Stepwise edits to a minibinder against a DUF1310 family protein

The binder covers the exposed edge of a β-sheet on its target, a DUF1310 family protein from Lactococcus piscium, together with part of the sheet's face and the helices that flank the edge. This surface mixes hydrophobic, small polar and charged side chains. All structures and outcomes described here are computed predictions, with no affinity measurement behind them.

The target sequence, which may be a single domain of the protein, is: MNRQALNDEMVAVVKSDEAHKIVEHEVKSLDEEAFTPEGVIKSYEINYKSIKYNPMGSIMFDVIINRDSNLVVSCSLNKRSGILSSGGVVLSENLVGLTERKGG

The 68-residue starting design is: ERVALVKMPDGKRFAIELEDGQLVIRIPKEEAKKVNLRDLVNVLSQNGFEVLALSKDDEYLRIKLEQN

Predicted complex (target, then binder):
């Protein structure tokens, strides 16, 4: 499989409904009122240009919160036996600060 | 100073700090007894970090990291 075909496969996985459900779950775990007037998280956007393959077998990518490049959820996804799941996330400091003020 | 936070699939959170130019996770020794270190190292690796060293002193377990 050439590198273009591998990249296309990763993009397809990240665009999938399953991946979006995982991302929304992670975002809602940071702010239970996300996407409402009461929440601090108003929107998310997957940066498809950030997709990287980790040789450990995960697909990594960034999620931009509130259209603010300083508010980032860096995600990793694993697929085992046909099941897609989260390998954990890294939260940018500004995002942590945002959610700590509300959750206080 | 904290520069990021890693969140495990089970919801546990660990601060990634910068100490003298080195990325480190510091875990108080009493809390370190409750941490599944193998799981934490696996999550760090899945998120693009390499664990360089582990060390303990009288207060903390330190995990030294590099971001790849």

In the starting model, the binder's first strand pairs with the target's edge strand, binder L5 and K7 making backbone hydrogen bonds to target L91 and V89. Binder R2 reaches a helix on the target, and binder S45, Q46 and N47, in the second helix, lie against the sheet. Each step edits the template, meaning the best design so far, and is compared with it. Edited positions always belong to the binder.

Step 1 combines R2→E, V3→I and A4→I in the first strand, and predicted binding gets much worse. R2 forms salt bridges with target E93 and E100, whereas E2 loses them and sets its own negative charge beside E93. Positions 3 and 4 only graze the target before and after. The charge reversal is the likeliest cause, although the edits are not tested separately here. The template is unchanged.

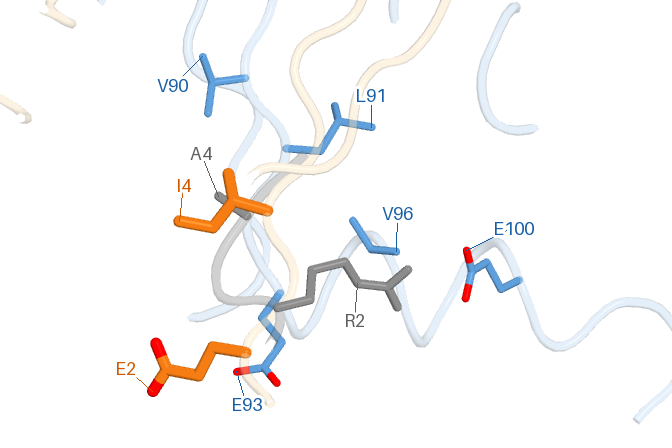
R2→E and A4→I near target V90, L91, E93, V96 and E100, with old side chains in gray, new ones in orange and target residues in blue. Throughout, dashed lines are the polar contacts of just the one model drawn; the description keeps to bonds found in a majority of the models.

In step 2, R2→Q alone pushes predicted binding downward. Glutamine still rests against target E93 and forms a hydrogen bond to it, but the salt bridges to E93 and E100 are gone. A neutral polar side chain appears to be an incomplete substitute for a positive charge at this acidic patch, and R2 stays.

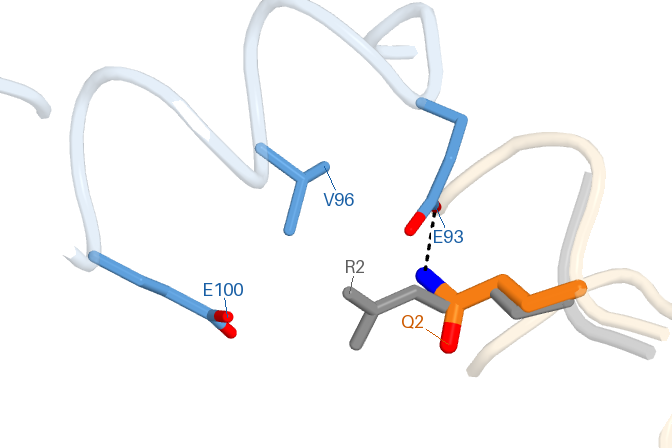
R2→Q beside target E93, V96 and E100.

Step 3 makes Q46→D in the second helix, and modelled binding is diminished. Like glutamine, aspartate makes backbone hydrogen bonds with target N54 and S58 and a hydrogen bond to N78, and it also settles against S58. The side chain is shorter and now charged, but the contacts offer no clear reason for the decline. The edit is not kept.

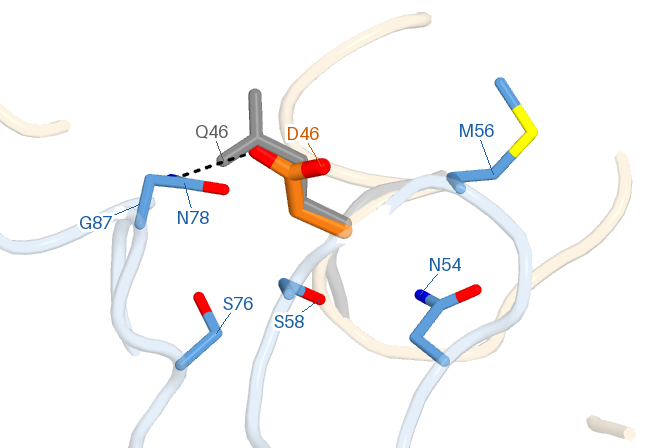
Q46→D among target N54, M56, S58, S76, N78 and G87.

When introduced in step 4, K7→I impairs predicted binding. The lysine, in the first strand, forms a salt bridge with target E26 and a hydrogen bond to S29. Isoleucine keeps the backbone pairing and side-chain contact with target V89 and adds contact with L91, but it can make neither polar interaction. The extra hydrophobic contact apparently does not repay that loss, so K7 remains.

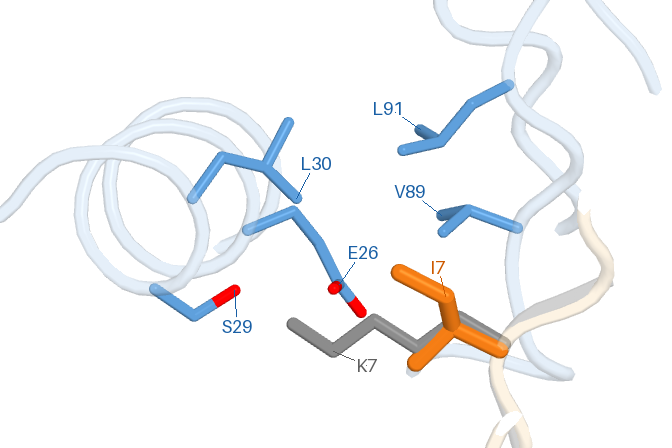
K7→I with target E26, S29, L30, V89 and L91.

After L5→A in step 5, the binder is predicted to hold the target more tightly than the template does. Alanine keeps the backbone hydrogen bond to target L91 but gives up the leucine's hydrophobic contacts with L91 and V96. Elsewhere, binder R13 in the second strand now lies against L91 and forms a hydrogen bond to target T99, and binder K7 gains contact with target L30, while binder P9 loses contact with target G87. A plausible reading is that the smaller side chain leaves room for its neighbours to close in on the target. This design becomes the template.

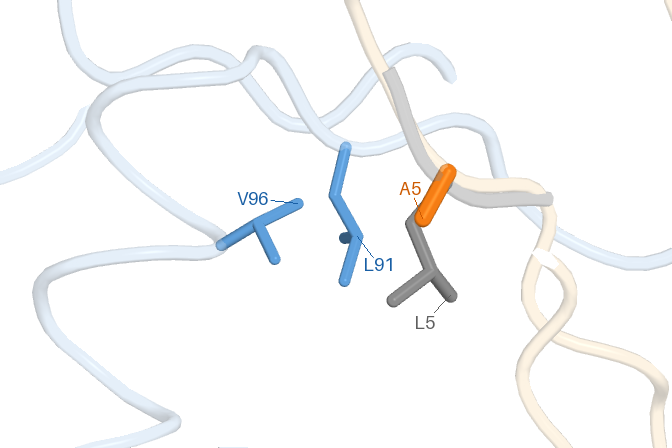
L5→A facing target L91 and V96.

With N42→S, V43→A and S45→Q in step 6, all in the second helix, predicted binding stays about where it was. Position 42 has no persistent contact with the target in either form, and position 43 only brushes it near G87. Q45 keeps the serine's hydrogen bond to target N54, as suits an interaction made through the backbone. Binder P9 regains contact with G87, without evident benefit. None of these edits is carried forward.

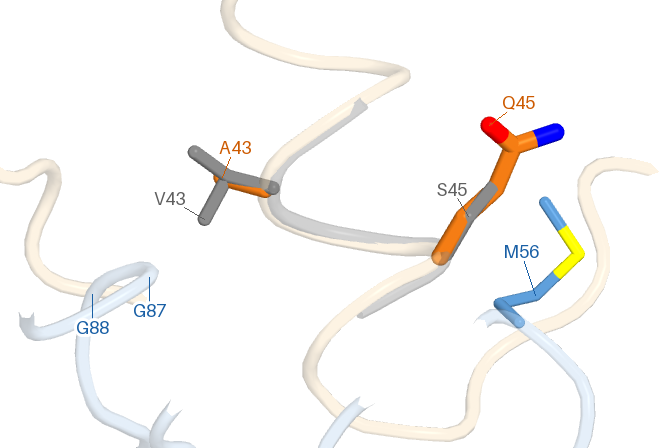
S45→Q and V43→A near target M56, G87 and G88.

Step 7 applies K7→I to the template that now carries A5, and it drives predicted binding sharply downward. The salt bridge to target E26 and the hydrogen bond to S29 again disappear, this time along with the lysine's contact with L30. Isoleucine touches target L91 and binder V6 gains contact with V90, but binder R13 loses its contact with L91. The penalty may be larger than in step 4 because the edit also undoes contacts that arrived with A5. The template keeps K7.

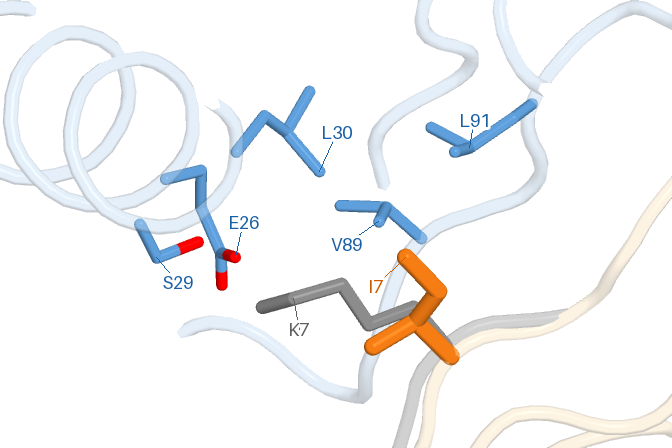
K7→I in the A5 template, with target E26, S29, L30, V89 and L91.

Step 8 makes Q46→D on this same template, and modelled binding is essentially preserved. The backbone hydrogen bonds with target N54 and S58 persist, while the hydrogen bond to N78 is lost, which suggests that this bond is dispensable here. The contrast with step 3 shows that the effect of an edit can depend on the rest of the binder, though the contacts do not reveal why. The template is unchanged.

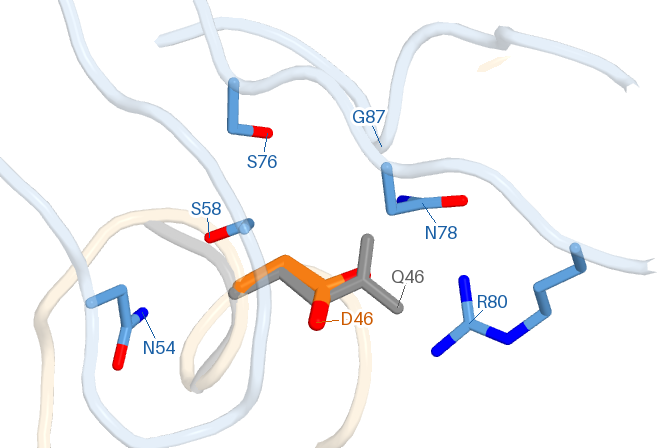
Q46→D with target N54, S58, S76, N78, R80 and G87.

Introduced together in step 9, R2→I, A5→V and Q46→N severely impair predicted binding. I2 loses the salt bridges to target E93 and E100 and the arginine's contact with V96, and it scarcely reaches E93. V5 restores hydrophobic contact with target L91 and V96, but binder R13 loses L91 and T99, and binder K7 loses L30. This mirrors step 5 and fits the idea that bulk at position 5 keeps those neighbours away. N46 retains only the backbone hydrogen bond to target S58. The loss cannot be assigned to any one edit, and all are discarded.

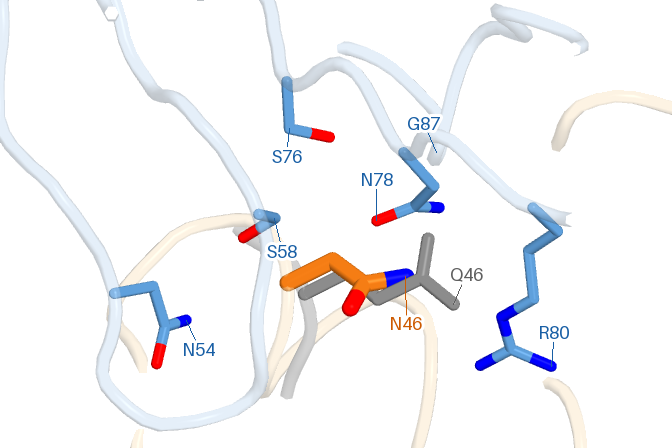
Q46→N with target N54, S58, S76, N78, R80 and G87.

After R2→L, K7→I and Q46→D in step 10, the binder is expected to hold the target far more loosely than the template does. L2 keeps only the contact with target V96, and I7 again exchanges E26, S29 and L30 for L91. As in step 7, binder V6 gains target V90 while binder R13 loses L91. D46 makes only glancing contacts and no longer has its hydrogen bonds. Salt bridges thus vanish at both ends of the paired strand, although K7→I alone already carries a large penalty on this template. The design is set aside.

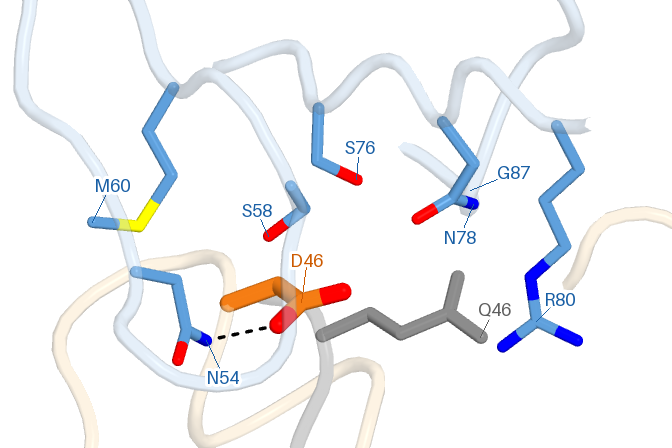
Q46→D with target N54, S58, M60, S76, N78, R80 and G87.

Step 11 combines V6→I, Q46→D and E50→S, and predicted binding gets better. I6, in the first strand, touches target V89 and V90 as lightly as valine does. D46 keeps the backbone hydrogen bonds with N54 and S58 and loses the bond to N78. Position 50, in the fourth strand, makes no lasting contact with the target in either form. The contacts do not explain the gain. Since Q46→D alone is neutral in step 8, the other edits or the combination presumably matter; removing E50, for example, offsets the charge added at position 46. The new template carries A5, I6, D46 and S50.

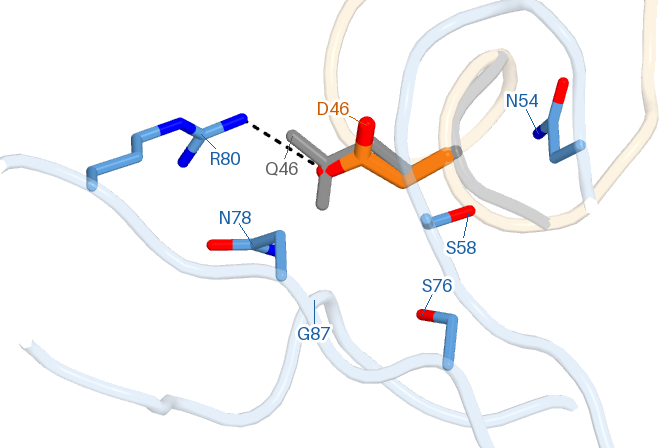
Q46→D with target N54, S58, S76, N78, R80 and G87.

In step 12, R2→L moves predicted binding downward. Leucine lies against target E93 and V96 much as arginine does, but it forms no salt bridge to E93 or E100. With that packing preserved, the result points to the charged end of the arginine as the valuable part, in agreement with step 2. R2 is retained.

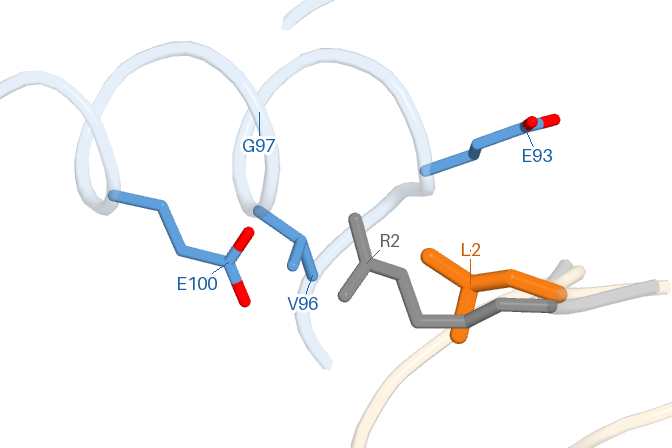
R2→L beside target E93, V96, G97 and E100.

Step 13 makes F49→Y in the fourth strand, and modelled binding is largely preserved. Either ring only skims target V90, and the added hydroxyl finds no partner on the target. Binder I6 gains contact with V90, to no clear effect. The template keeps F49.

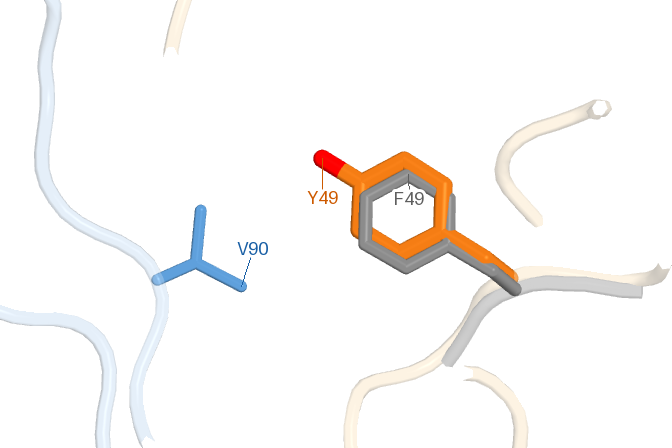
F49→Y near target V90.

When introduced in step 14, I63→V has no appreciable effect on predicted binding. This position in the fifth strand is away from the interface with either residue, so trimming a methyl group leaves the target nothing to respond to directly. The edit is not adopted.

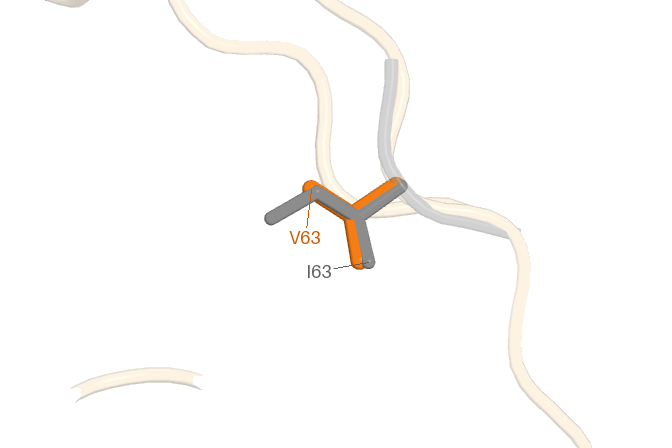
I63→V, with no target residue close enough to be drawn.

After K7→E in step 15, the binder is predicted to hold the target more loosely than the template does. The backbone pairing with target V89 survives, but the salt bridge to E26, the hydrogen bond to S29 and the side-chain contacts with L30 and V89 are lost. Glutamate also brings a negative charge near E26, where repulsion is likely. Together with the isoleucine variants, this suggests that the site favors a long, positively charged side chain, and K7 stays.

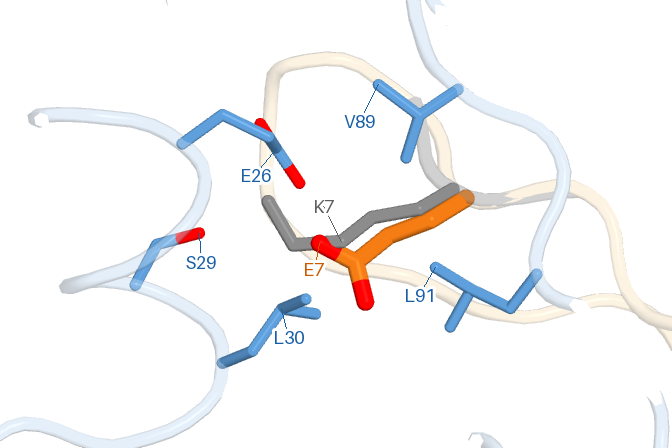
K7→E with target E26, S29, L30, V89 and L91.

With R2→L, S45→Q and K56→P in step 16, predicted binding stays roughly where it was. L2 again touches target E93 and V96 without salt bridges. Q45 keeps the backbone hydrogen bond to target N54 and adds contact with M56, while position 56 of the binder, in its fourth strand, remains clear of the target. Because R2→L alone is unfavorable on this template, the other edits appear to compensate. The M56 contact is a candidate, but it is not isolated, and Q45 brings no evident gain within the combination of step 6. The template is unchanged.

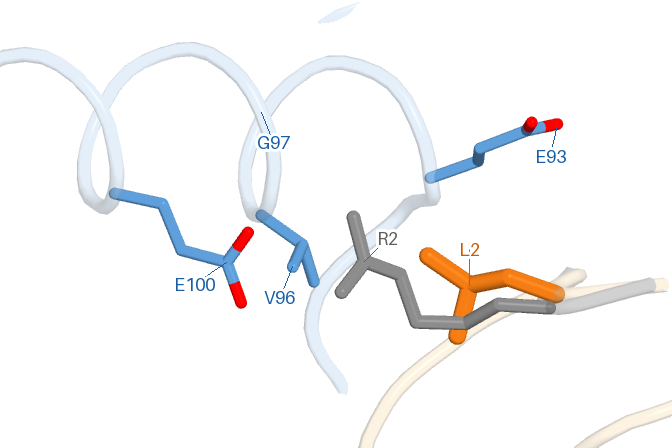
R2→L beside target E93, V96, G97 and E100.

Step 17 combines A4→N, A5→P and S45→D, and it pushes predicted binding far downward. The variant cannot be placed on the target reliably, so its contacts are unknown. In the template, A4 lightly touches the target from V90 to E93 and at V96, A5 pairs with the backbone of L91, and S45 makes a backbone hydrogen bond to N54. Proline has no amide hydrogen to donate and fits poorly within a β-strand, so disrupted pairing is a reasonable inference, though the other edits may contribute. None is kept.

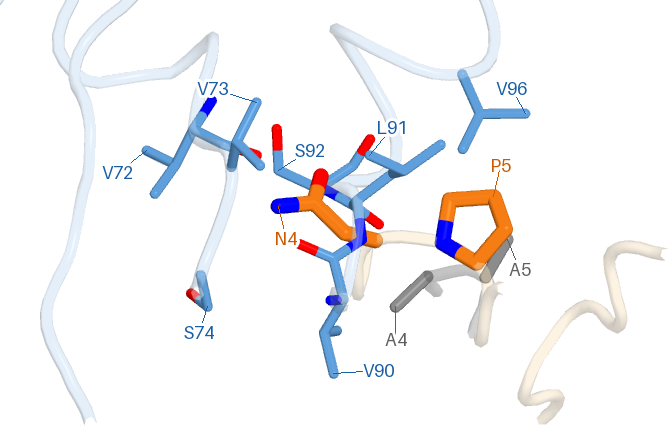
A5→P and A4→N, laid onto the template's pose, with target V72, V73, S74, V90, L91, S92 and V96.

The best design overall is the template from step 11, which differs from the start by L5→A, V6→I, Q46→D and E50→S. It is predicted to bind better than the starting design, and its interface is modelled with confidence.

Its sequence is: ERVAAIKMPDGKRFAIELEDGQLVIRIPKEEAKKVNLRDLVNVLSDNGFSVLALSKDDEYLRIKLEQN

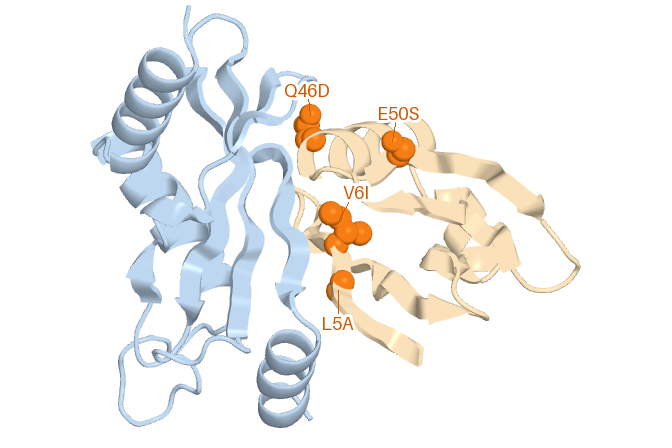
The whole final complex, with the target in pale blue, the binder in pale orange and side chains that differ from the start as orange spheres.

For this target, the predictions favor a binder strand whose backbone pairs with target V89 and L91 through positions 7 and 5, with a long, positively charged side chain toward each end. Arginine at position 2 serves target E93 and E100, and lysine at position 7 serves E26 while also reaching S29, L30 and V89. At position 5 they favor a small residue, alanine, which appears to let binder R13 reach target L91 and T99.

In the second helix, positions 45 and 46 hold target N54 and S58 through backbone hydrogen bonds and accept some variation, with the effect of aspartate at 46 depending on context. Binder N47 forms hydrogen bonds to target S76 and the backbone of G87 and rests against V90, and binder P9 lies on G88, but neither is varied. I6, D46 and S50 are supported only as a set, and conservative edits at positions 49 and 63 make little predicted difference. The predictions argue against acidic or uncharged replacements at positions 2 and 7, against bulk at position 5 and, less directly, against proline in the pairing strand.